# An antibody Fv against the RNase III domain of Streptococcus pyogenes

The binder covers a mostly helical surface on the RNase III domain of ribonuclease 3 from Streptococcus pyogenes, where hydrophobic side chains lie alongside arginines and acidic residues. All structures and outcomes here are computed rather than measured, so real binding may differ.

Target sequence: MKQLEELLSTSFDIQFNDLTLLETAFTHTSYANEHRLLNVSHNERLEFLGDAVLQLIISEYLFAKYPKKTEGDMSKLRSMIVREESLAGFSRFCSFDAYIKLGKGEEKSGGRRRDTILGDLFEAFLGALLLDKG

Starting Fv: VH: QVQLQESGPGLVKPSQTLSLTCSFSGFSLSDDSDSVGWIRQPSGKGLEWLAHIYPFDLKSYNPSLKSRLTISKDTSKNQVSLKITSVTAADTAVYFCAHAGKNRLEYEYWGQGTLVTVSS VL: DIQMTQSTSSLSASVGDRVTITCRASQSIGNLLNWYQQKPGKAVKLLIYYASYLQSGVPSRFSGSGSGTDYTLTISSLQQEDFATYFCQQTLLSRFTFGQGTKLEIK

Backbone model:
Amino acid sequence: MKQLEELLSTSFDIQFNDLTLLETAFTHTSYANEHRLLNVSHNERLEFLGDAVLQLIISEYLFAKYPKKTEGDMSKLRSMIVREESLAGFSRFCSFDAYIKLGKGEEKSGGRRRDTILGDLFEAFLGALLLDKG
Amino acid sequence: QVQLQESGPGLVKPSQTLSLTCSFSGFSLSDDSDSVGWIRQPSGKGLEWLAHIYPFDLKSYNPSLKSRLTISKDTSKNQVSLKITSVTAADTAVYFCAHAGKNRLEYEYWGQGTLVTVSS
Amino acid sequence: DIQMTQSTSSLSASVGDRVTITCRASQSIGNLLNWYQQKPGKAVKLLIYYASYLQSGVPSRFSGSGSGTDYTLTISSLQQEDFATYFCQQTLLSRFTFGQGTKLEIK
Repeated sequence: MKQLEELLSTSFDIQFNDLTLLETAFTHTSYANEHRLLNVSHNERLEFLGDAVLQLIISEYLFAKYPKKTEGDMSKLRSMIVREESLAGFSRFCSFDAYIKLGKGEEKSGGRRRDTILGDLFEAFLGALLLDKG
Repeated sequence: QVQLQESGPGLVKPSQTLSLTCSFSGFSLSDDSDSVGWIRQPSGKGLEWLAHIYPFDLKSYNPSLKSRLTISKDTSKNQVSLKITSVTAADTAVYFCAHAGKNRLEYEYWGQGTLVTVSS
Repeated sequence: DIQMTQSTSSLSASVGDRVTITCRASQSIGNLLNWYQQKPGKAVKLLIYYASYLQSGVPSRFSGSGSGTDYTLTISSLQQEDFATYFCQQTLLSRFTFGQGTKLEIK
């Protein structure tokens, strides 16, 4: 957690106002299930919000970058960018895979390298960032 | 089966731009595919990472060399290029390109390397 | 910029020995560490990724361990073909750094 805060601050110039949002974004349901007595939230609701944030951001980017592309062409490109595999790649590019909290069983089964988990993580981060920054 | 091969000029004069090409087969560098990096090794010395190109034209560079490096791809030719400007004798090395699988950062497959000598 | 230090540049051992090679990062790297083997005249070979996962086709006598800043590569029973130079590599923030290398010489 402290190392993640330092990473975001030094590498991306991001400081969260509400650190519980950041902690929640980096908490997989397997960790929350194994730590029920700690009453920790997992990232699935943030993922839901982050999906909408991602769609908006990528759509705005494509609209500005490619003024000559048709809506169909831009929709196809957007679908490639927001695929699970691409989002997992973005998480790895940012080293987010190193900081997600996984339950012991999920860790043993290779969850830290799983595209579904890392793709969801990236969306959850964007959801948390939206809520923290407005 | 993944294969990579480096090609370059062999000999380059100081202050010129060094251009290297990595030709590959067995994978694609489309927008959601595998990725390629460049590494060099001066004679008798260790490996030095130079640059990496990712899907969606994302790129990373060795910070100490960033102002001199440009990595690019040509997906229609299955090639990745590296340019190093203002070369000196310190740039004499064997240059490797290497492949990382989809959504991976470890270099699983490497080329054989190509020697580039910077000399007057 | 993250420095990777392999404090031993050269190491001699006999066939059958247990050998450890160490690698230290200048800051915590979250197990984002790979190990490579380089032999003269041959392509560089990936051995270990994500600190401890064995690459397909690599003999089980190789293993990786460590966390935070301190990592090790272990060869449990050294074989003649293990004569090579070994490099660690960190991948944090997609800005890769290699250690200086440890040359393993077999007596």

Numbering is sequential along each chain. Binder residues are marked VH or VL, and unmarked residues belong to the target. Each step is compared with the parent sequence, the best design up to that point.

## VL CDR1 and the region around Glu85

Step 1, VL Leu32Pro, replaces a leucine resting against Ser95 and Ala98. It is predicted to weaken binding. The Fv can no longer be placed reliably; proline may remove useful packing or distort the loop.

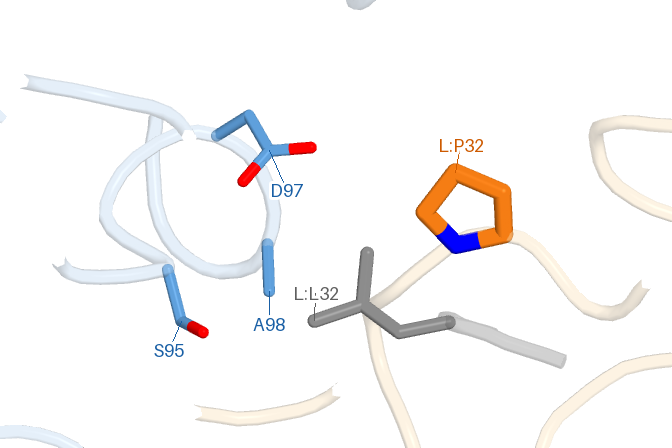
VL Leu32Pro, with the old side chain gray, the new one orange, and target Ser95, Asp97 and Ala98 blue. Throughout, dashed lines are the polar contacts of just the one model drawn; the text goes by what most predictions agree on, which may be fewer bonds.

Step 2 is VH Lys102Arg, at a lysine that packs against Glu85 and forms a salt bridge with it. Predicted affinity holds about level, and the parent sequence stays. Arginine still touches Glu85 but loses the bridge and approaches the like-charged Arg83. New contacts from VL Tyr50 to Asp97 may compensate.

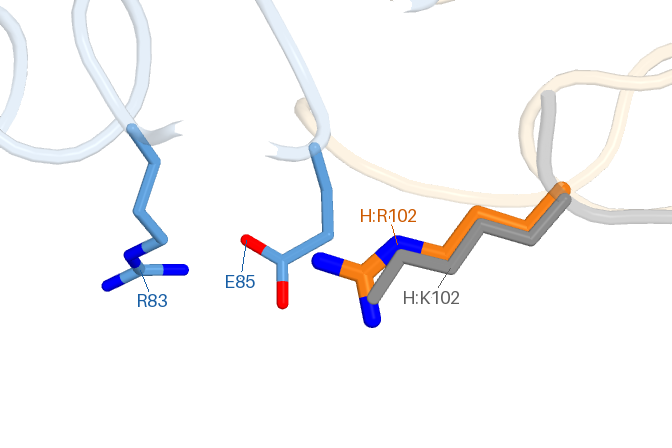
VH Lys102Arg with target Arg83 and Glu85.

Step 3, VH Asp31Pro/Lys102Arg, also replaces an aspartate that grazes Leu77 and Met80. The calculation shows no clear preference, so neither mutation is kept. Proline makes no lasting contact, while arginine bridges to Glu85 near Arg83, apparently offering little beyond lysine.

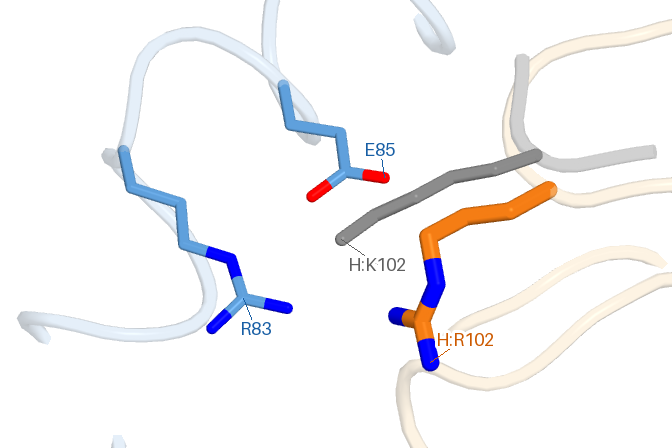
VH Lys102Arg in step 3, beside target Arg83 and Glu85.

In step 4, VL Gly30Val adds a side chain where glycine only brushes Ala98. Predicted binding is essentially unchanged, and glycine stays. Valine lies against Ala98 and Tyr99, a gain perhaps offset by the lost salt bridge from VH Asp32 to Arg83.

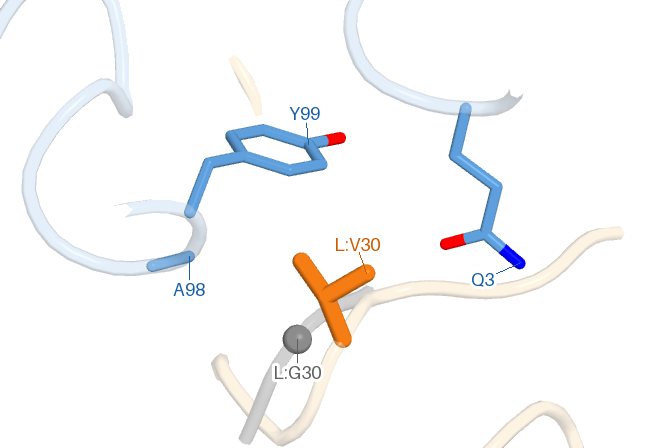
VL Gly30Val with target Gln3, Ala98 and Tyr99.

## Around Arg92, Phe93 and Arg113

Step 5 is VL Tyr53Glu/Ser94Phe. The tyrosine leans on Arg113, while the serine touches Phe93 and hydrogen-bonds to its backbone. The pair is strongly disfavored by the calculation. No dependable binding geometry emerges. Phenylalanine cannot make serine's side-chain hydrogen bond and glutamate removes an aromatic surface, but either could be responsible.

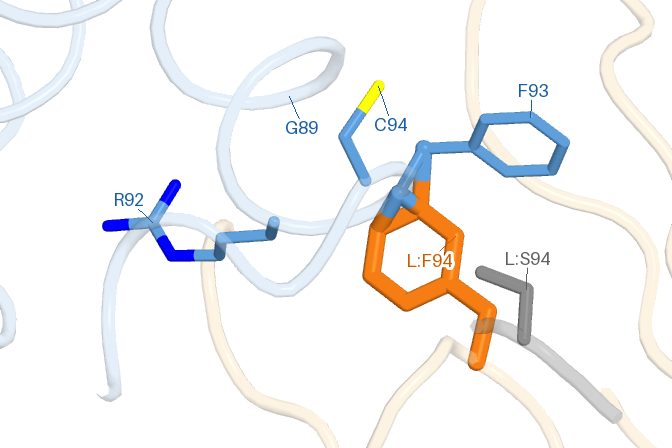
VL Ser94Phe with target Gly89, Arg92, Phe93 and Cys94.

Step 6, VH Gly101Asp/VL Leu32Lys, changes a glycine with no regular target contact and the leucine on Ser95 and Ala98. The result is a poorer predicted binder. Its placement is too uncertain to interpret, though charge in place of hydrophobic packing, or reduced loop flexibility, could be costly.

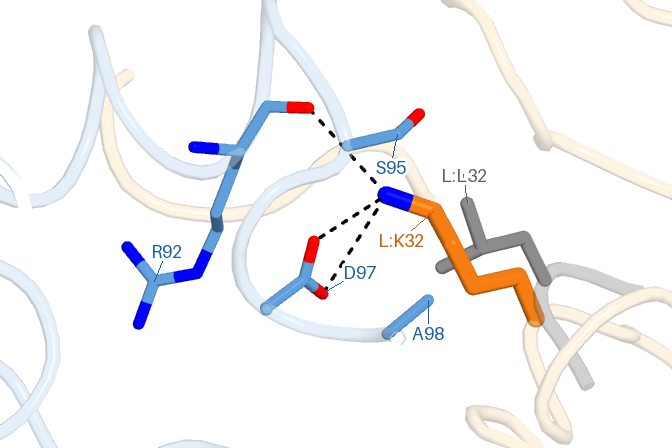
VL Leu32Lys with target Arg92, Ser95, Asp97 and Ala98.

Step 7, VH Leu105His, alters a residue that hardly reaches Arg92. Predicted affinity rises slightly, and the mutation enters the parent sequence. Histidine packs against Arg92, perhaps because its flat ring suits the guanidinium group. VH Glu106 also gains a salt bridge to Arg113.

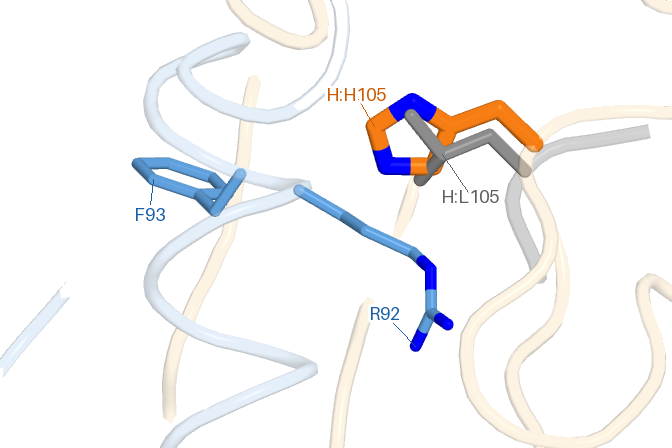
VH Leu105His with target Arg92 and Phe93.

Step 8 is VH Arg104Glu/VL Ser94Met. The arginine lies against the like-charged Arg113, and the serine holds the Phe93 backbone. Predicted affinity scarcely moves, so the pair is dropped. Glutamate forms a salt bridge with Arg113, while methionine contacts Arg92 and Phe93 without the hydrogen bond. These gains and losses may cancel.

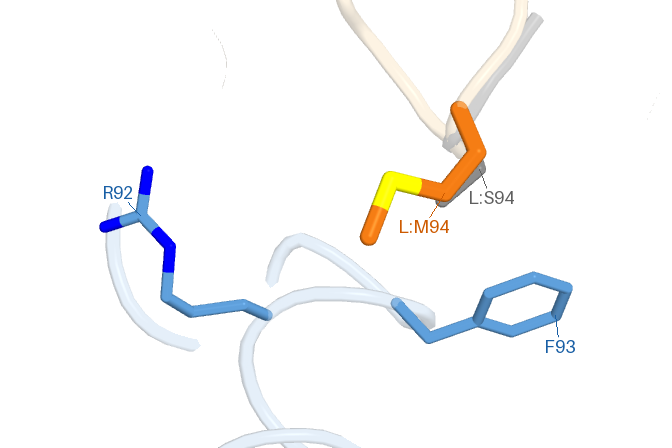
VL Ser94Met with target Arg92 and Phe93.

## The Ser86 helix, Tyr99 and Asp115

Step 9, VH Pro55Leu/VL Gly30Ala, replaces a proline lacking any consistent target contact and the glycine beside Ala98. It is predicted to stabilize the complex, and both mutations are carried forward. Leucine settles on Ser86 and Gly89, and alanine meets Tyr99. The small helix residues probably leave room for leucine to pack, although the two contributions are not separated.

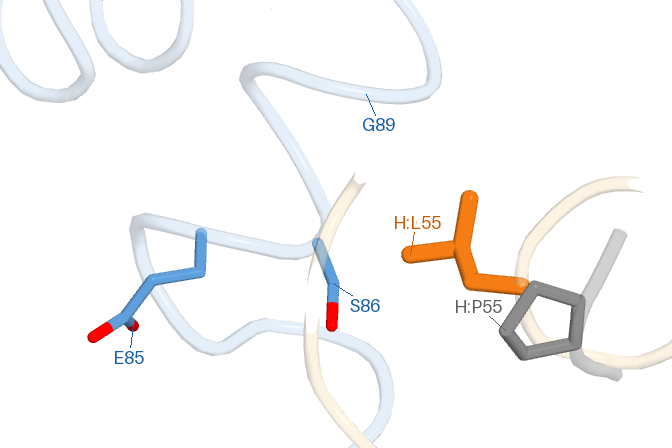
VH Pro55Leu with target Glu85, Ser86 and Gly89.

Step 10, VH Leu55Thr/Lys102Asn, changes that leucine on Ser86 and Gly89, along with the lysine, which now pairs with Asp115. Predicted affinity falls. Neither replacement keeps a steady hold on the target, suggesting that these shorter, neutral side chains lack the reach or charge needed.

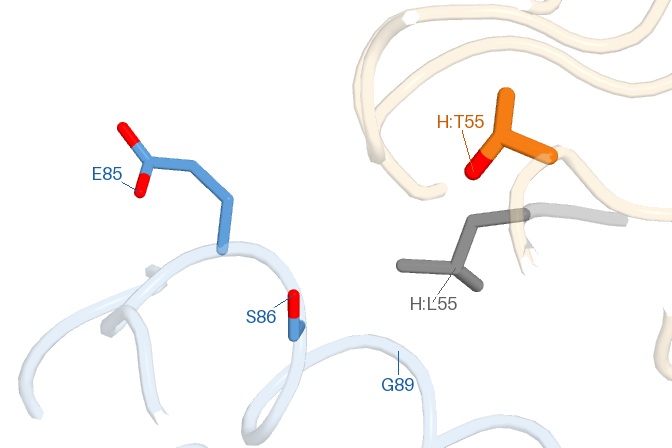
VH Leu55Thr with target Glu85, Ser86 and Gly89.

Step 11 applies VH Asp31Pro/Lys102Arg to the current parent sequence, where the aspartate forms a salt bridge with Arg83 and the lysine with Asp115. The pair is predicted to strengthen binding greatly and is kept. Proline has no stable target contact. Arginine retains the Asp115 bridge and adds a hydrogen bond from its backbone to Arg92, while VH Arg104 gains contacts with Arg92 and the Arg113 backbone.

The same pair is neutral in step 3, where arginine faces Glu85, so the intervening mutations may have repositioned VH CDR3. Proline might also help by stiffening VH CDR1.

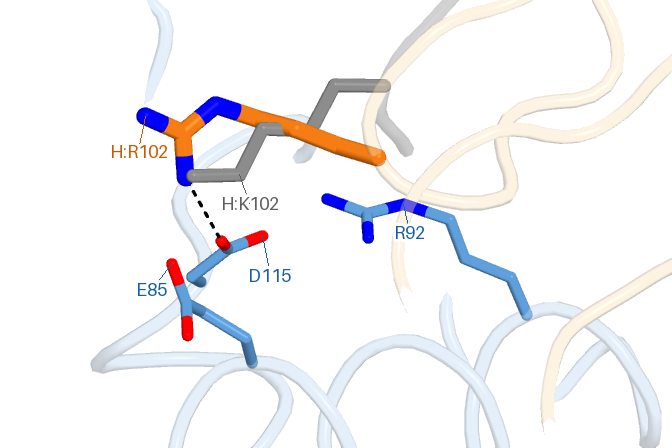
VH Lys102Arg with target Glu85, Arg92 and Asp115.

Step 12, VH Leu55Pro/VL Ala30Gly, restores two starting residues. The leucine now covers Ser86, Gly89 and Phe90, and the alanine touches Tyr99. This is a far poorer predicted binder. Proline loses the helix contacts, glycine only skims Gln3, Ala98 and Tyr99, and VH Phe56 leaves Ile81 and Phe90. The step 9 pair thus seems to support neighboring packing too.

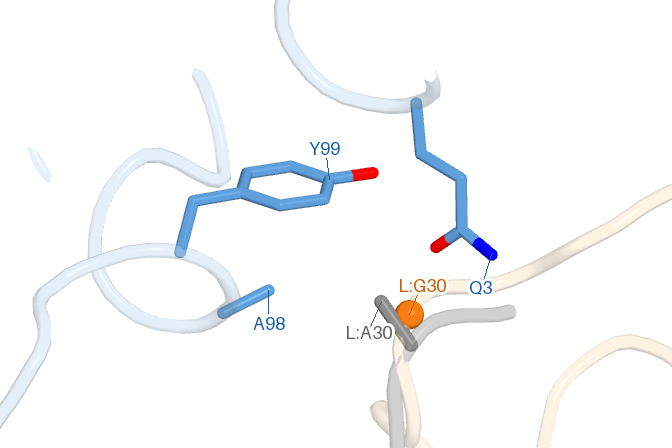
VL Ala30Gly with target Gln3, Ala98 and Tyr99.

## The Ala98 patch and the neighbors of Arg113

Step 13, VL Ala30Phe/Tyr49Asp, changes the alanine on Tyr99 and a framework tyrosine that packs against and hydrogen-bonds to Arg113. The calculation disfavors it. Phenylalanine reaches Gln3, Ala98 and Tyr99, and aspartate bridges to Arg113. However, the salt bridges from VH Glu106 to Arg113 and VH Arg102 to Asp115 disappear, so the new contacts may displace more useful ones.

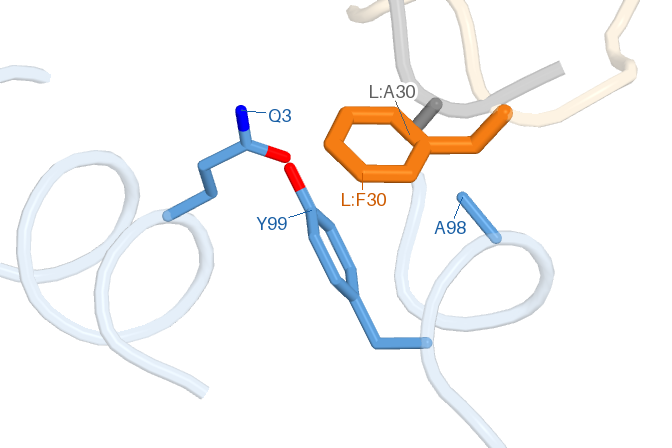
VL Ala30Phe with target Gln3, Ala98 and Tyr99.

Step 14 is VH Arg104Tyr/VL Leu32Lys. The arginine lies along Arg92 and Arg113, hydrogen-bonding to the latter's backbone, and the leucine touches Ala98. The pair is predicted to destabilize the complex severely. Tyrosine contacts Gly89 and Arg92 but not Arg113, while lysine trades Ala98 for Ser95 and a salt bridge with Asp97. That bridge apparently cannot repay the losses, which include the VH Arg102 bond to Arg92.

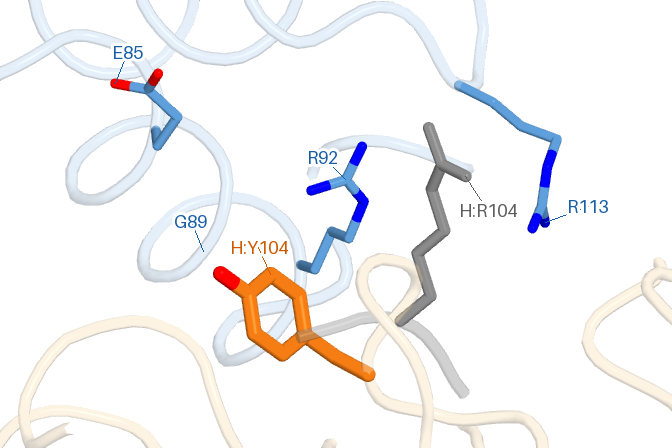
VH Arg104Tyr with target Glu85, Gly89, Arg92 and Arg113.

Step 15, VH Arg104Lys/His105Asp, replaces the same arginine on Arg92 and Arg113 and a histidine now only grazing Arg92. Predicted binding weakens. Lysine stays against Arg113 but loses Arg92 and the backbone hydrogen bond, and aspartate finds no regular partner. VH Arg102 also loses its bonds to Arg92 and Asp115, suggesting that this loop's contacts depend on one another.

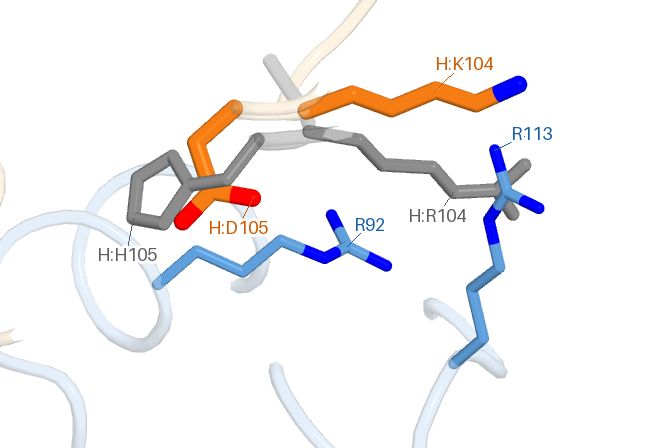
VH Arg104Lys/His105Asp with target Arg92 and Arg113.

## The whole interface

The best design comes from step 11 and carries VH Asp31Pro/Pro55Leu/Lys102Arg/Leu105His with VL Gly30Ala. It is a far better predicted binder than the starting Fv, with a confidently modelled interface.

Final Fv: VH: QVQLQESGPGLVKPSQTLSLTCSFSGFSLSPDSDSVGWIRQPSGKGLEWLAHIYLFDLKSYNPSLKSRLTISKDTSKNQVSLKITSVTAADTAVYFCAHAGRNRHEYEYWGQGTLVTVSS VL: DIQMTQSTSSLSASVGDRVTITCRASQSIANLLNWYQQKPGKAVKLLIYYASYLQSGVPSRFSGSGSGTDYTLTISSLQQEDFATYFCQQTLLSRFTFGQGTKLEIK

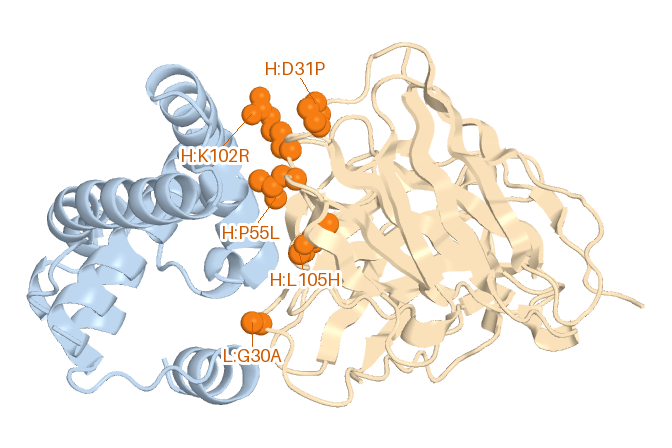
The final complex, with the target pale blue, the binder pale orange and side chains that differ from the start as orange spheres.

The predictions favor hydrophobic side chains across Ile81, Ser86, Gly89, Phe90 and Phe93, supplied by VH Tyr54, VH Leu55, VH Phe56 and VH Leu58. VL Leu93 covers Leu7, Ser11 and Phe12, while VL Ser94 bonds to the Phe93 backbone. The favored design also places a small nonpolar residue at VL 30 against Tyr99 and leucine at VL 32 against Ala98.

On the charged surface, the calculation favors VH Arg102 paired with Asp115, VH Arg104 reaching the Arg113 backbone, and the acidic VH Asp32 and VH Glu106 facing Arg83 and Arg113. Tyrosines at VL 49, 50 and 53 add packing and hydrogen bonds.

Proline at VL 32 is disfavored by itself. Evidence from paired mutations also argues against lysine there, shorter residues at VH 55 and 102, and tyrosine or lysine at VH 104. A new salt bridge brings no predicted gain in the steps where it comes at the expense of existing VH CDR3 contacts.